Engineer: The target is an SRPBCC family protein from Flexivirga, possibly just one domain of it: MPKNLEEFIEIDASPAAVWAIASDLTRMPEWSPQTRKTIIRGGPIGEGSLMINLNRSGIKVWPTRSKVVAFEPEQRIAWKIRENHAIWSFELESMDDGTRTKLIERRDVSGDTTKLSKTLIDKFMSGETAFEQDLAIGMRQTLQRIRRAAESAS

The starting binder is an antibody Fv: VH: EVQLLESGPELVRLGASVKVSCKASGYTDGITTDYWVKQSHGKSLEWIGYILPDIDFTSYNQKFKGKATLTVDKSSSTAFMHLNSLTSEDSAVYYCARDDDNDDSDPALEYWGQGTSVTVSS VL: DIVMTQAAPSVPVTPGESVSISCRSSKSLYDYNRGTSLYWFLQRPGQSPQLLIYRVSNRYSGVPDRFSGSGSGTAFTLRISKVEAEDVGVYYCMQDSFFPLTFGGGTKLDVK

Computed backbone of the complex, before any changes:
């Protein structure tokens, strides 16, 4: 049974600087070890943008499609994966009077409902545990690489 | 609505090659996947492969690697399948199919062409 | 490769009756990245396949609600209630949870 995942990191850069990097989902291959390529259809990224992602795990390569479902500058970007209905997001929280940022990466698996309760975490299911551990490692790597880029650009 | 029109029937010699085309009409602003499927006479359907031209990705069923080559001409909305080194076992009806990413619940293999009969003769 | 098995090559039915068509996979079709991706197609005589059901139980646009899909793991069912003469043809299941995509052998609905 898939479960919700959340990782976060604190970044010594403003929300604007972090947003410029994190909201450009075409740069996901620079951060995520499981993303080979991401393309956005049409103009600049925004709510409703359609994307193709080329993923890799071991020797397997497969495409997925996604759609931006929330786009709130310097606060939150969320995108829904067509194939499994998971919703991924980056959420930004301003720290230290706007000089630092807490960046949160989430994967929500409740489909179109956002009612992923803390009780689901309490009802821990281990059937997909090895794969979810790999996702959590990848999420932490993604956040670390975004931090490195954002701190270097500021 | 998307409509797929395949090229007409082909009668070809052993060892020759054939190129089947699949022209799409109808409006779409989404991302597309173009599929190819083989149906030998009296047999089930076999997936040959698919192509997503927007991301330069092609995936083949291992059985058809080296036999089939998939390409797309985006300017004409036409998908192509090239079959080489034809044998009698390549005689079949070949279907193209497509999906569009216009909605987050769109299915795969949504639209189908009428099929192209390929007959390999000695 | 995942083998998709439709054990009944033909199923006779009388118009107005209901029928179920079974499909089994050699491996669970649940994939963490793709979910359970099981499709049903109808190929009427002389026609190309047409999509009926996607992702186990979702009816494609324009498909009558007498068609329904169900199942999980390795066992799936297409149910046709109140069969009509136009339902004649060969029904194929297909999985796209894992590569390569694979089809069942087909079940002919023999409407009398």
């Amino acid at each position: 049974m898939p479960k919700n995942l959340e990782e976060f990191i604190e970044i010594d850069a403003s929300p604007a600087a972090v947003w410029a990097i994190a909201s450009d989902l075409t740069r996901m291959p620079e951060w995520s070890p499981q993303t080979r390529k991401t393309i956005i259809r049409g103009g600049p990224i925004g709510e409703g943008s359609l994307m193709i992602n080329l993923n890799r795990s071991g020797i397997k390569v497969w495409p997925t499609r996604s759609k931006v479902v929330a786009f709130e500058p310097e606060q939150r970007i969320a995108w829904k994966i067509r194939e499994n209905h998971a919703i991924w997001s980056f959420e930004l929280e301003s720290m230290d009077d706007g000089t630092r940022t807490k960046l949160i990466e989430r994967r929500d698996v409740s489909g179109d409902t956002t009612k992923l309760s803390k009780t689901l975490i309490d009802k821990f299911m281990s059937g997909e545990t090895a794969f979810e551990q790999d996702l959590a490692i990848g999420m932490r790597q993604t956040l670390q690489r975004i931090r490195r880029a954002a701190e270097s650009a500021s | 609505e998307v409509q797929l029109l395949e090229s007409g029937p082909e009668l070809v010699r052993l060892g020759a090659s054939v190129k089947v085309s699949c022209k799409a009409s109808g409006y779409t602003d989404g991302i597309t996947t173009d599929y190819w499927v083989k149906q030998s006479h009296g047999k089930s359907l076999e997936w040959i492969g698919y192509i997503l031209p927007d991301i330069d990705f092609t995936s083949y069923n291992q059985k058809f690697k080296g036999k089939a080559t998939l390409t797309v001409d985006k300017s004409s909305s036409t998908a192509f399948m090239h079959l080489n080194s034809l044998t009698s076992e390549d005689s079949a009806v070949y279907y193209c199919a497509r999906d569009d990413d216009n909605d987050d619940s769109d299915p795969a293999l949504e639209y189908w062409g009428q099929g192209t009969s390929v007959t390999v003769s000695s | 490769d995942i083998v998709m098995t439709q054990a009944a090559p033909s199923v006779p039915v009388t118009p107005g009756e209901s029928v179920s068509i079974s499909c089994r996979s050699s491996k669970s079709l649940y994939d963490y990245n793709r979910g359970t991706s099981l499709y049903w197609f109808l190929q009427r005589p002389g026609q190309s396949p047409q999509l009926l059901i996607y992702r186990v139980s979702n009816r494609y646009s324009g498909v009558p609600d007498r068609f329904s899909g169900s199942g999980s793991g390795t066992a799936f069912t297409l149910r046709i209630s109140k069969v009509e003469a136009e339902d004649v043809g060969v029904y194929y299941c297909m999985q796209d949870s894992f590569f390569p995509l694979t089809f069942g052998g087909g079940t002919k609905l023999d409407v009398k």

Where does it sit?

Analyst: I'll mark heavy-chain residues H: and light-chain residues L:, numbered sequentially along each chain, and leave target residues unprefixed. The heavy chain covers strands bearing hydrophobic L50, I52, L54 and P63, along with positively charged R65, K80 and the nearby loop residues R41 and R82. CDR-L1 reaches W62, N84, the N-terminus and a helix carrying E128, F131 and E132. Every structure and binding effect here is computed, so however plausible, none is a measurement.

Engineer: With that design as the baseline, should I prioritize H:D99E?

Analyst: There's no particular reason to, as predicted binding is about the same. In CDR-H3, H:D99 forms salt bridges with R65 and R82, and the longer glutamate keeps both. A few contacts elsewhere drop out, including H:Y50 against P63, at no evident cost. Either acid seems to suit these arginines, and the baseline stays.

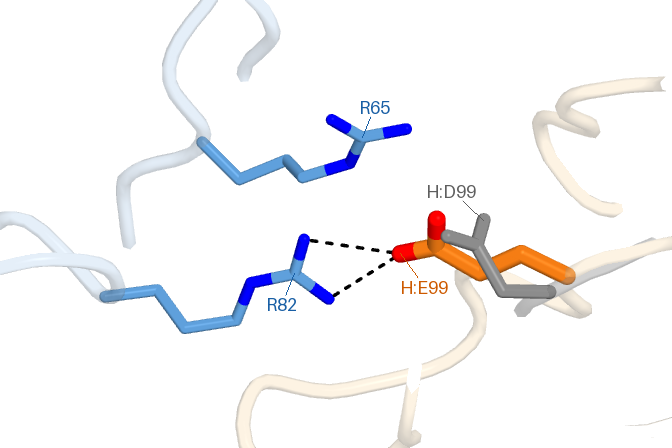
H:D99E beside R65 and R82, with the old side chain gray, the new one orange and target residues blue. Only one of the repeated predictions is pictured each time, with dashes for its possible hydrogen bonds; the text counts only contacts that most of the models share.

Engineer: What happens to affinity with H:D101S and L:Y32I together?

Analyst: Predicted affinity holds steady. H:D101 in CDR-H3 rests against R65, which serine only grazes. L:Y32 in CDR-L1 lies against P2, R107 and the helix, hydrogen bonding to R107 and E132. Isoleucine gives up those bonds, but touches E128 and F131 and makes a backbone hydrogen bond to N84. The new contacts may offset the losses. Neither edit is kept.

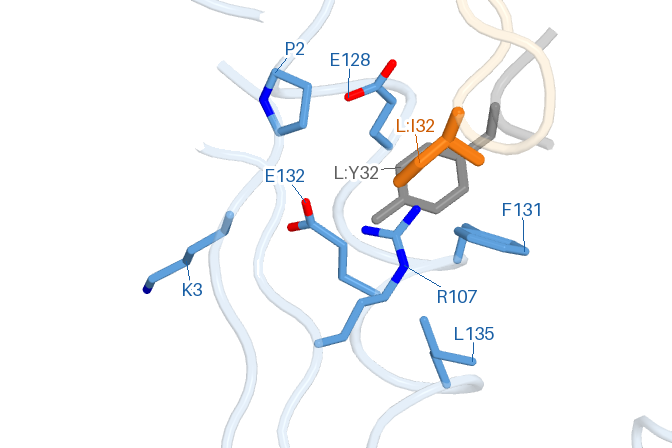
L:Y32I among target residues including P2, R107, F131 and E132.

Engineer: What does L:F99Y do to the strength of the complex?

Analyst: Nothing notable in the prediction. This CDR-L3 phenylalanine only brushes W62, and tyrosine brushes W62 and P63. The added hydroxyl finds no steady partner at the interface's edge, and the baseline is unchanged.

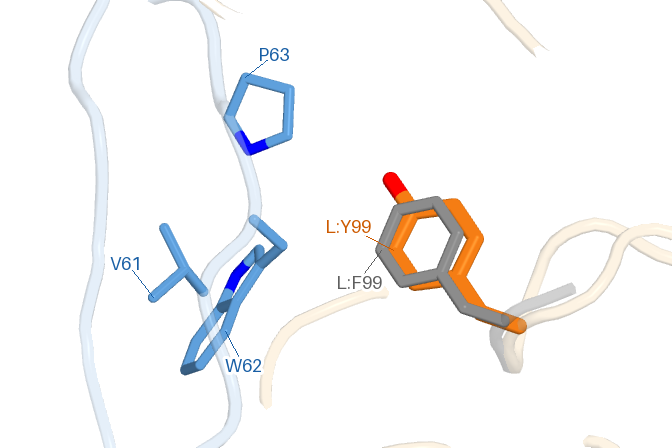
L:F99Y near V61, W62 and P63.

Engineer: Any binding penalty from H:F57L with L:Y32F?

Analyst: Yes, a large predicted one. In the baseline, H:F57 in CDR-H2 lies against L54 and P63, while the L:Y32 hydroxyl is available for hydrogen bonding. The mutant has no reliable docking arrangement, so I can't describe new contacts. Since the earlier mutant tolerates isoleucine at L:32, I suspect H:F57L, but this pair doesn't separate them. Both are dropped.

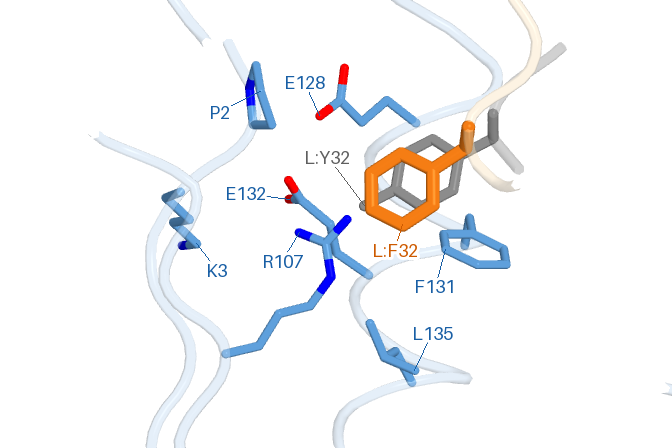
L:Y32F with nearby target residues including P2, R107, F131 and E132.

Engineer: Should H:F57S be on my list to make?

Analyst: No, predicted binding falls sharply. Serine is too small and polar to replace a ring covering L54 and P63, and again the binder's placement is uncertain. This edit comes alone, so it does implicate H:57. Together with the leucine mutant, it suggests that the patch needs a broad hydrophobic face. The baseline keeps H:F57.

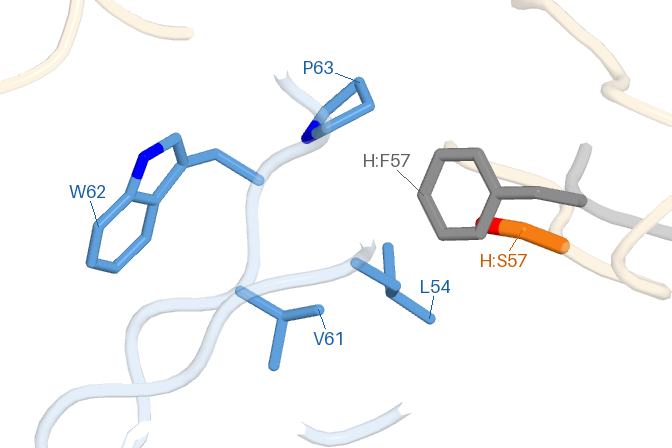
H:F57S beside L54, V61, W62 and P63.

Engineer: How does affinity respond to H:T33G plus H:D106E?

Analyst: It stays about level in the model. Glycine removes the hydrogen bond from H:T33 in CDR-H1 to R65. At H:106 in CDR-H3, glutamate retains both the negative charge and the backbone hydrogen bond to R82. Elsewhere, H:D56 gains a salt bridge with K37, which might compensate, and H:Y50 leaves P63. Neither edit carries forward.

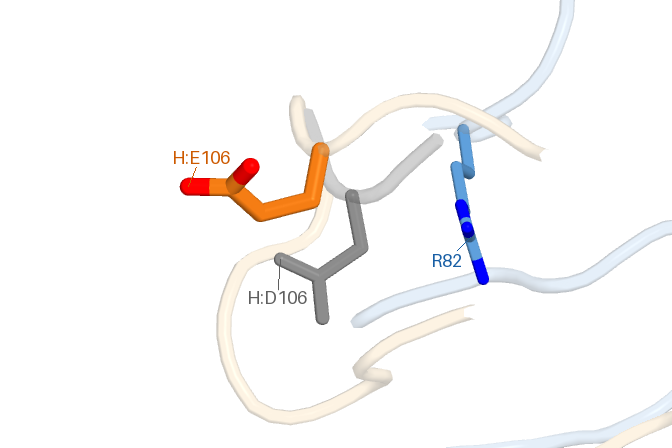
H:D106E near R82.

Engineer: What do H:L52H and H:D101F do to the complex?

Analyst: They strengthen it greatly in the prediction, and this mutant becomes the baseline. Histidine at H:52 in CDR-H2 touches I52 and P63, as leucine does. Where H:D101 meets only R65, phenylalanine spreads across L50, R65, S66 and R82. Nearby, H:N102 gains a backbone hydrogen bond to K67, and H:D104 a hydrogen bond to H85.

Arginine offers a flat guanidinium group and a hydrocarbon stem, so an aromatic ring can suit even a positive surface. The contacts point toward H:F101, though the gain belongs to the pair.

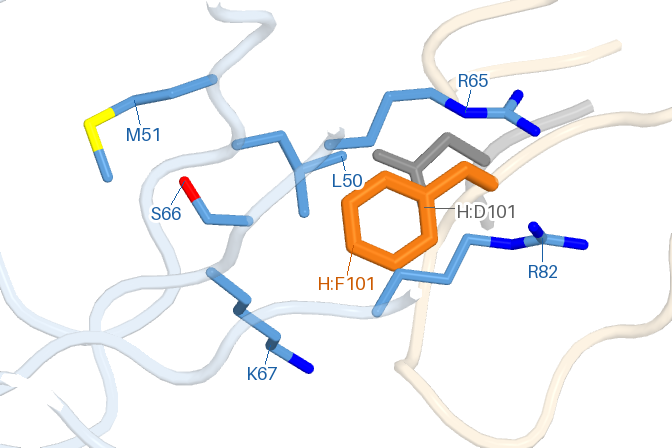
H:D101F among L50, M51, R65, S66, K67 and R82.

Engineer: Does H:I31S carry a penalty?

Analyst: Yes, the predicted penalty is large. H:I31 in CDR-H1 nestles among R41, L50, M51, I52 and R65, with a backbone hydrogen bond to R65. Serine retains only the I52 contact. H:G30 also loses its bond to R41, and H:H52 leaves P63. New contacts from H:D56 to K37 and H:F101 to R41 don't make up for that. I infer that the isoleucine anchors the loop, and it stays.

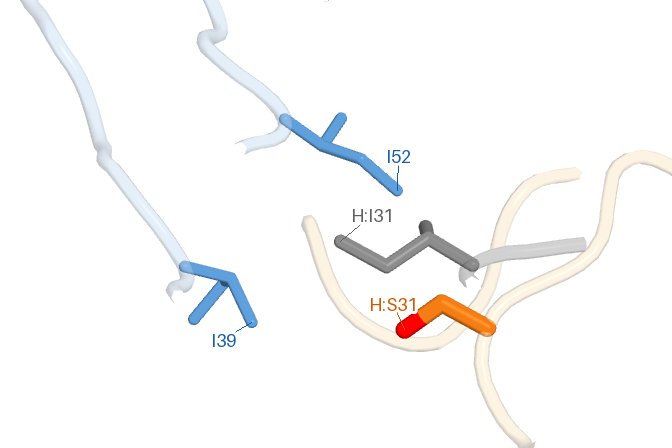
H:I31S near I39 and I52, with the old binder overlaid on the new pose.

Engineer: Is H:I31T with L:Y39L worth prioritizing?

Analyst: No, computed binding falls. Threonine is branched like isoleucine, but smaller and polar, and it too touches only I52. H:D29 and H:G30 lose their backbone bonds to R41, although H:D29 gains a salt bridge there. L:Y39 in CDR-L1 just skims R82, and leucine makes no lasting contact. The resemblance to the serine mutant suggests H:31 is responsible, without ruling out L:39. Neither edit is adopted.

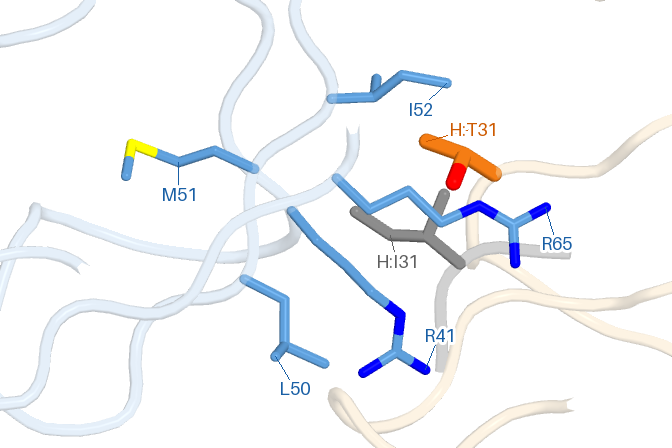
H:I31T among R41, L50, M51, I52 and R65.

Engineer: What happens to affinity when H:D106S goes in?

Analyst: Predicted affinity falls. The backbone hydrogen bond to R82 survives, but H:D104 loses its packing against R82 and H85, and H:Y50 leaves P63. The contacts at H:106 itself don't explain the drop. Since glutamate is tolerated in the earlier pair, negative charge may help here, through longer-range attraction or by shaping the loop. The aspartate stays.

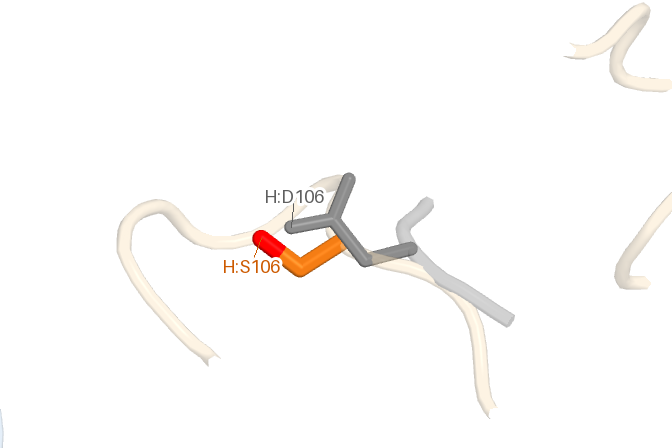
H:D106S, with no target residue close enough to be drawn.

Engineer: Does H:N102V alter the strength of the complex?

Analyst: Not notably, by the prediction. This CDR-H3 residue hydrogen bonds to K67 through its backbone, which valine does equally well. The side chain seems to matter little, so the baseline keeps asparagine.

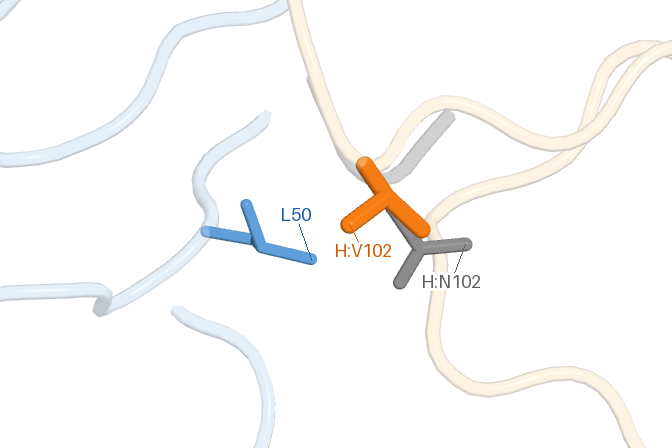
H:N102V near L50.

Engineer: Any binding penalty from L:R34Y?

Analyst: None; it's a clear predicted bonus, and this mutant is the new baseline. L:R34 in CDR-L1 touches only E83. Tyrosine lies against W62, T64, E83 and N84, and hydrogen bonds to W62. Its neighbors adjust too: L:N33 adds a hydrogen bond to N84, and L:Y32 trades R107 for M1. A ring with a polar tip seems to fit this partly aromatic, partly polar patch better than a flexible positive chain.

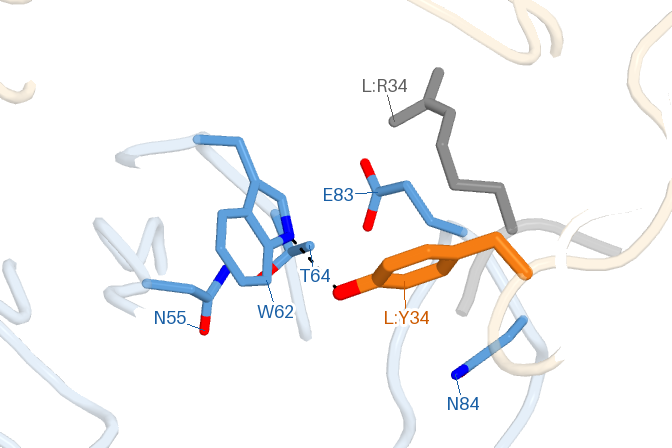
L:R34Y among N55, W62, T64, E83 and N84.

Engineer: Should I prioritize H:F101L?

Analyst: No, deprioritize it, because modelled binding falls. Leucine still reaches L50, R65 and R82, but misses S66, and the backbone bond from H:N102 to K67 disappears. This single edit shows that phenylalanine contributes more than hydrophobicity alone, probably through its size and flat shape. H:F101 stays.

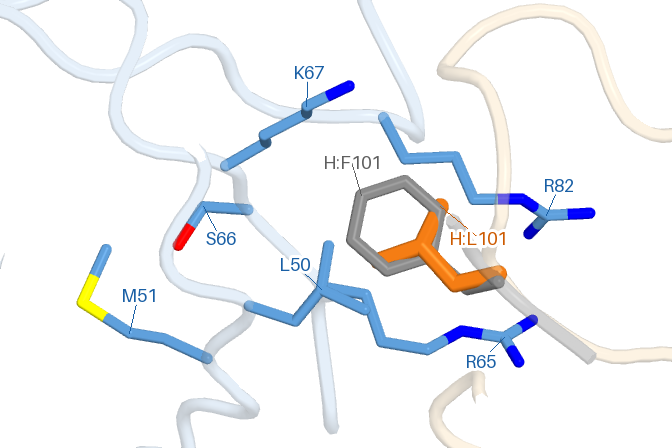
H:F101L among L50, M51, R65, S66, K67 and R82.

Engineer: Where does affinity go with H:D29E and L:Y34L?

Analyst: Steeply down, in the prediction. H:D29 in CDR-H1 makes a backbone hydrogen bond to R41, whereas glutamate only grazes R41 and L50. Leucine at L:34 still touches W62 and E83, but loses T64, N84 and the hydrogen bond to W62. L:Y32 also lets go of M1, and H:N102 of K67. With both chains losing contacts, I can't assign the drop to one edit. Neither is kept.

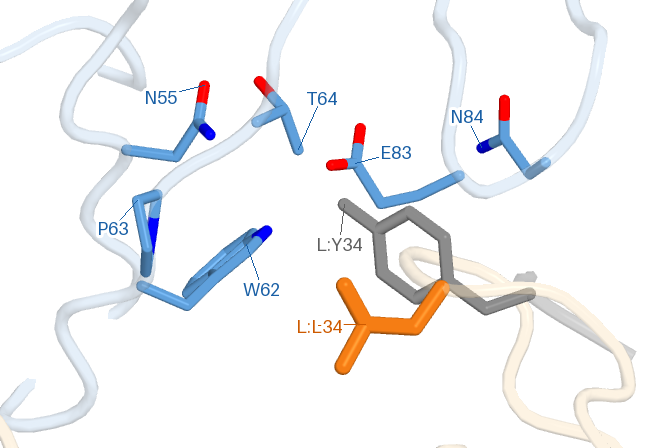
L:Y34L among N55, W62, P63, T64, E83 and N84.

Engineer: Which design comes out best overall?

Analyst: The one carrying H:L52H, H:D101F and L:R34Y. It is predicted to bind far better than the start, with a confidently modelled interface: VH: EVQLLESGPELVRLGASVKVSCKASGYTDGITTDYWVKQSHGKSLEWIGYIHPDIDFTSYNQKFKGKATLTVDKSSSTAFMHLNSLTSEDSAVYYCARDDFNDDSDPALEYWGQGTSVTVSS VL: DIVMTQAAPSVPVTPGESVSISCRSSKSLYDYNYGTSLYWFLQRPGQSPQLLIYRVSNRYSGVPDRFSGSGSGTAFTLRISKVEAEDVGVYYCMQDSFFPLTFGGGTKLDVK

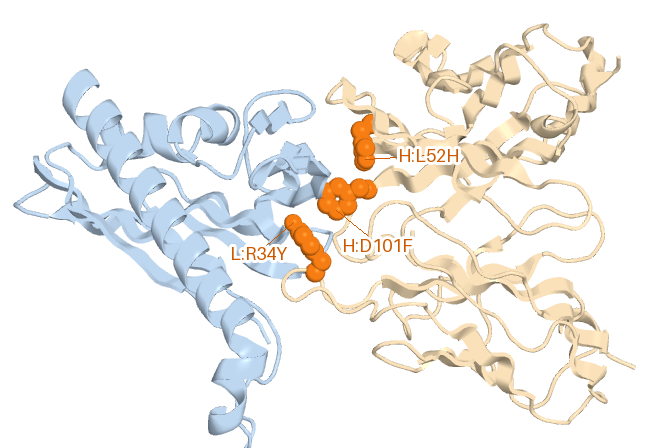
The whole final complex, with the target pale blue, the binder pale orange and side chains that differ from the start as orange spheres.

Engineer: So what does this target want from a binder?

Analyst: The predictions favor substantial hydrophobic side chains on its strands: isoleucine at H:31 against L50, M51 and I52, phenylalanine at H:57 over L54 and P63, and phenylalanine at H:101 between L50, R65 and R82. On the light chain, they favor tyrosine at L:34, supplying both a ring and a hydrogen bond beside W62.

Around that core, the favored design keeps CDR-H3 acidic, with H:D99 at R65, H:D104 at K80 and H:D106 near R82. There appears to be more freedom at H:102 and L:99, where contact is slight or made through the backbone.

The predictions argue against small polar residues at H:31 or H:57, leucine in place of the H:101 ring, serine at H:106, and H:D29E combined with L:Y34L.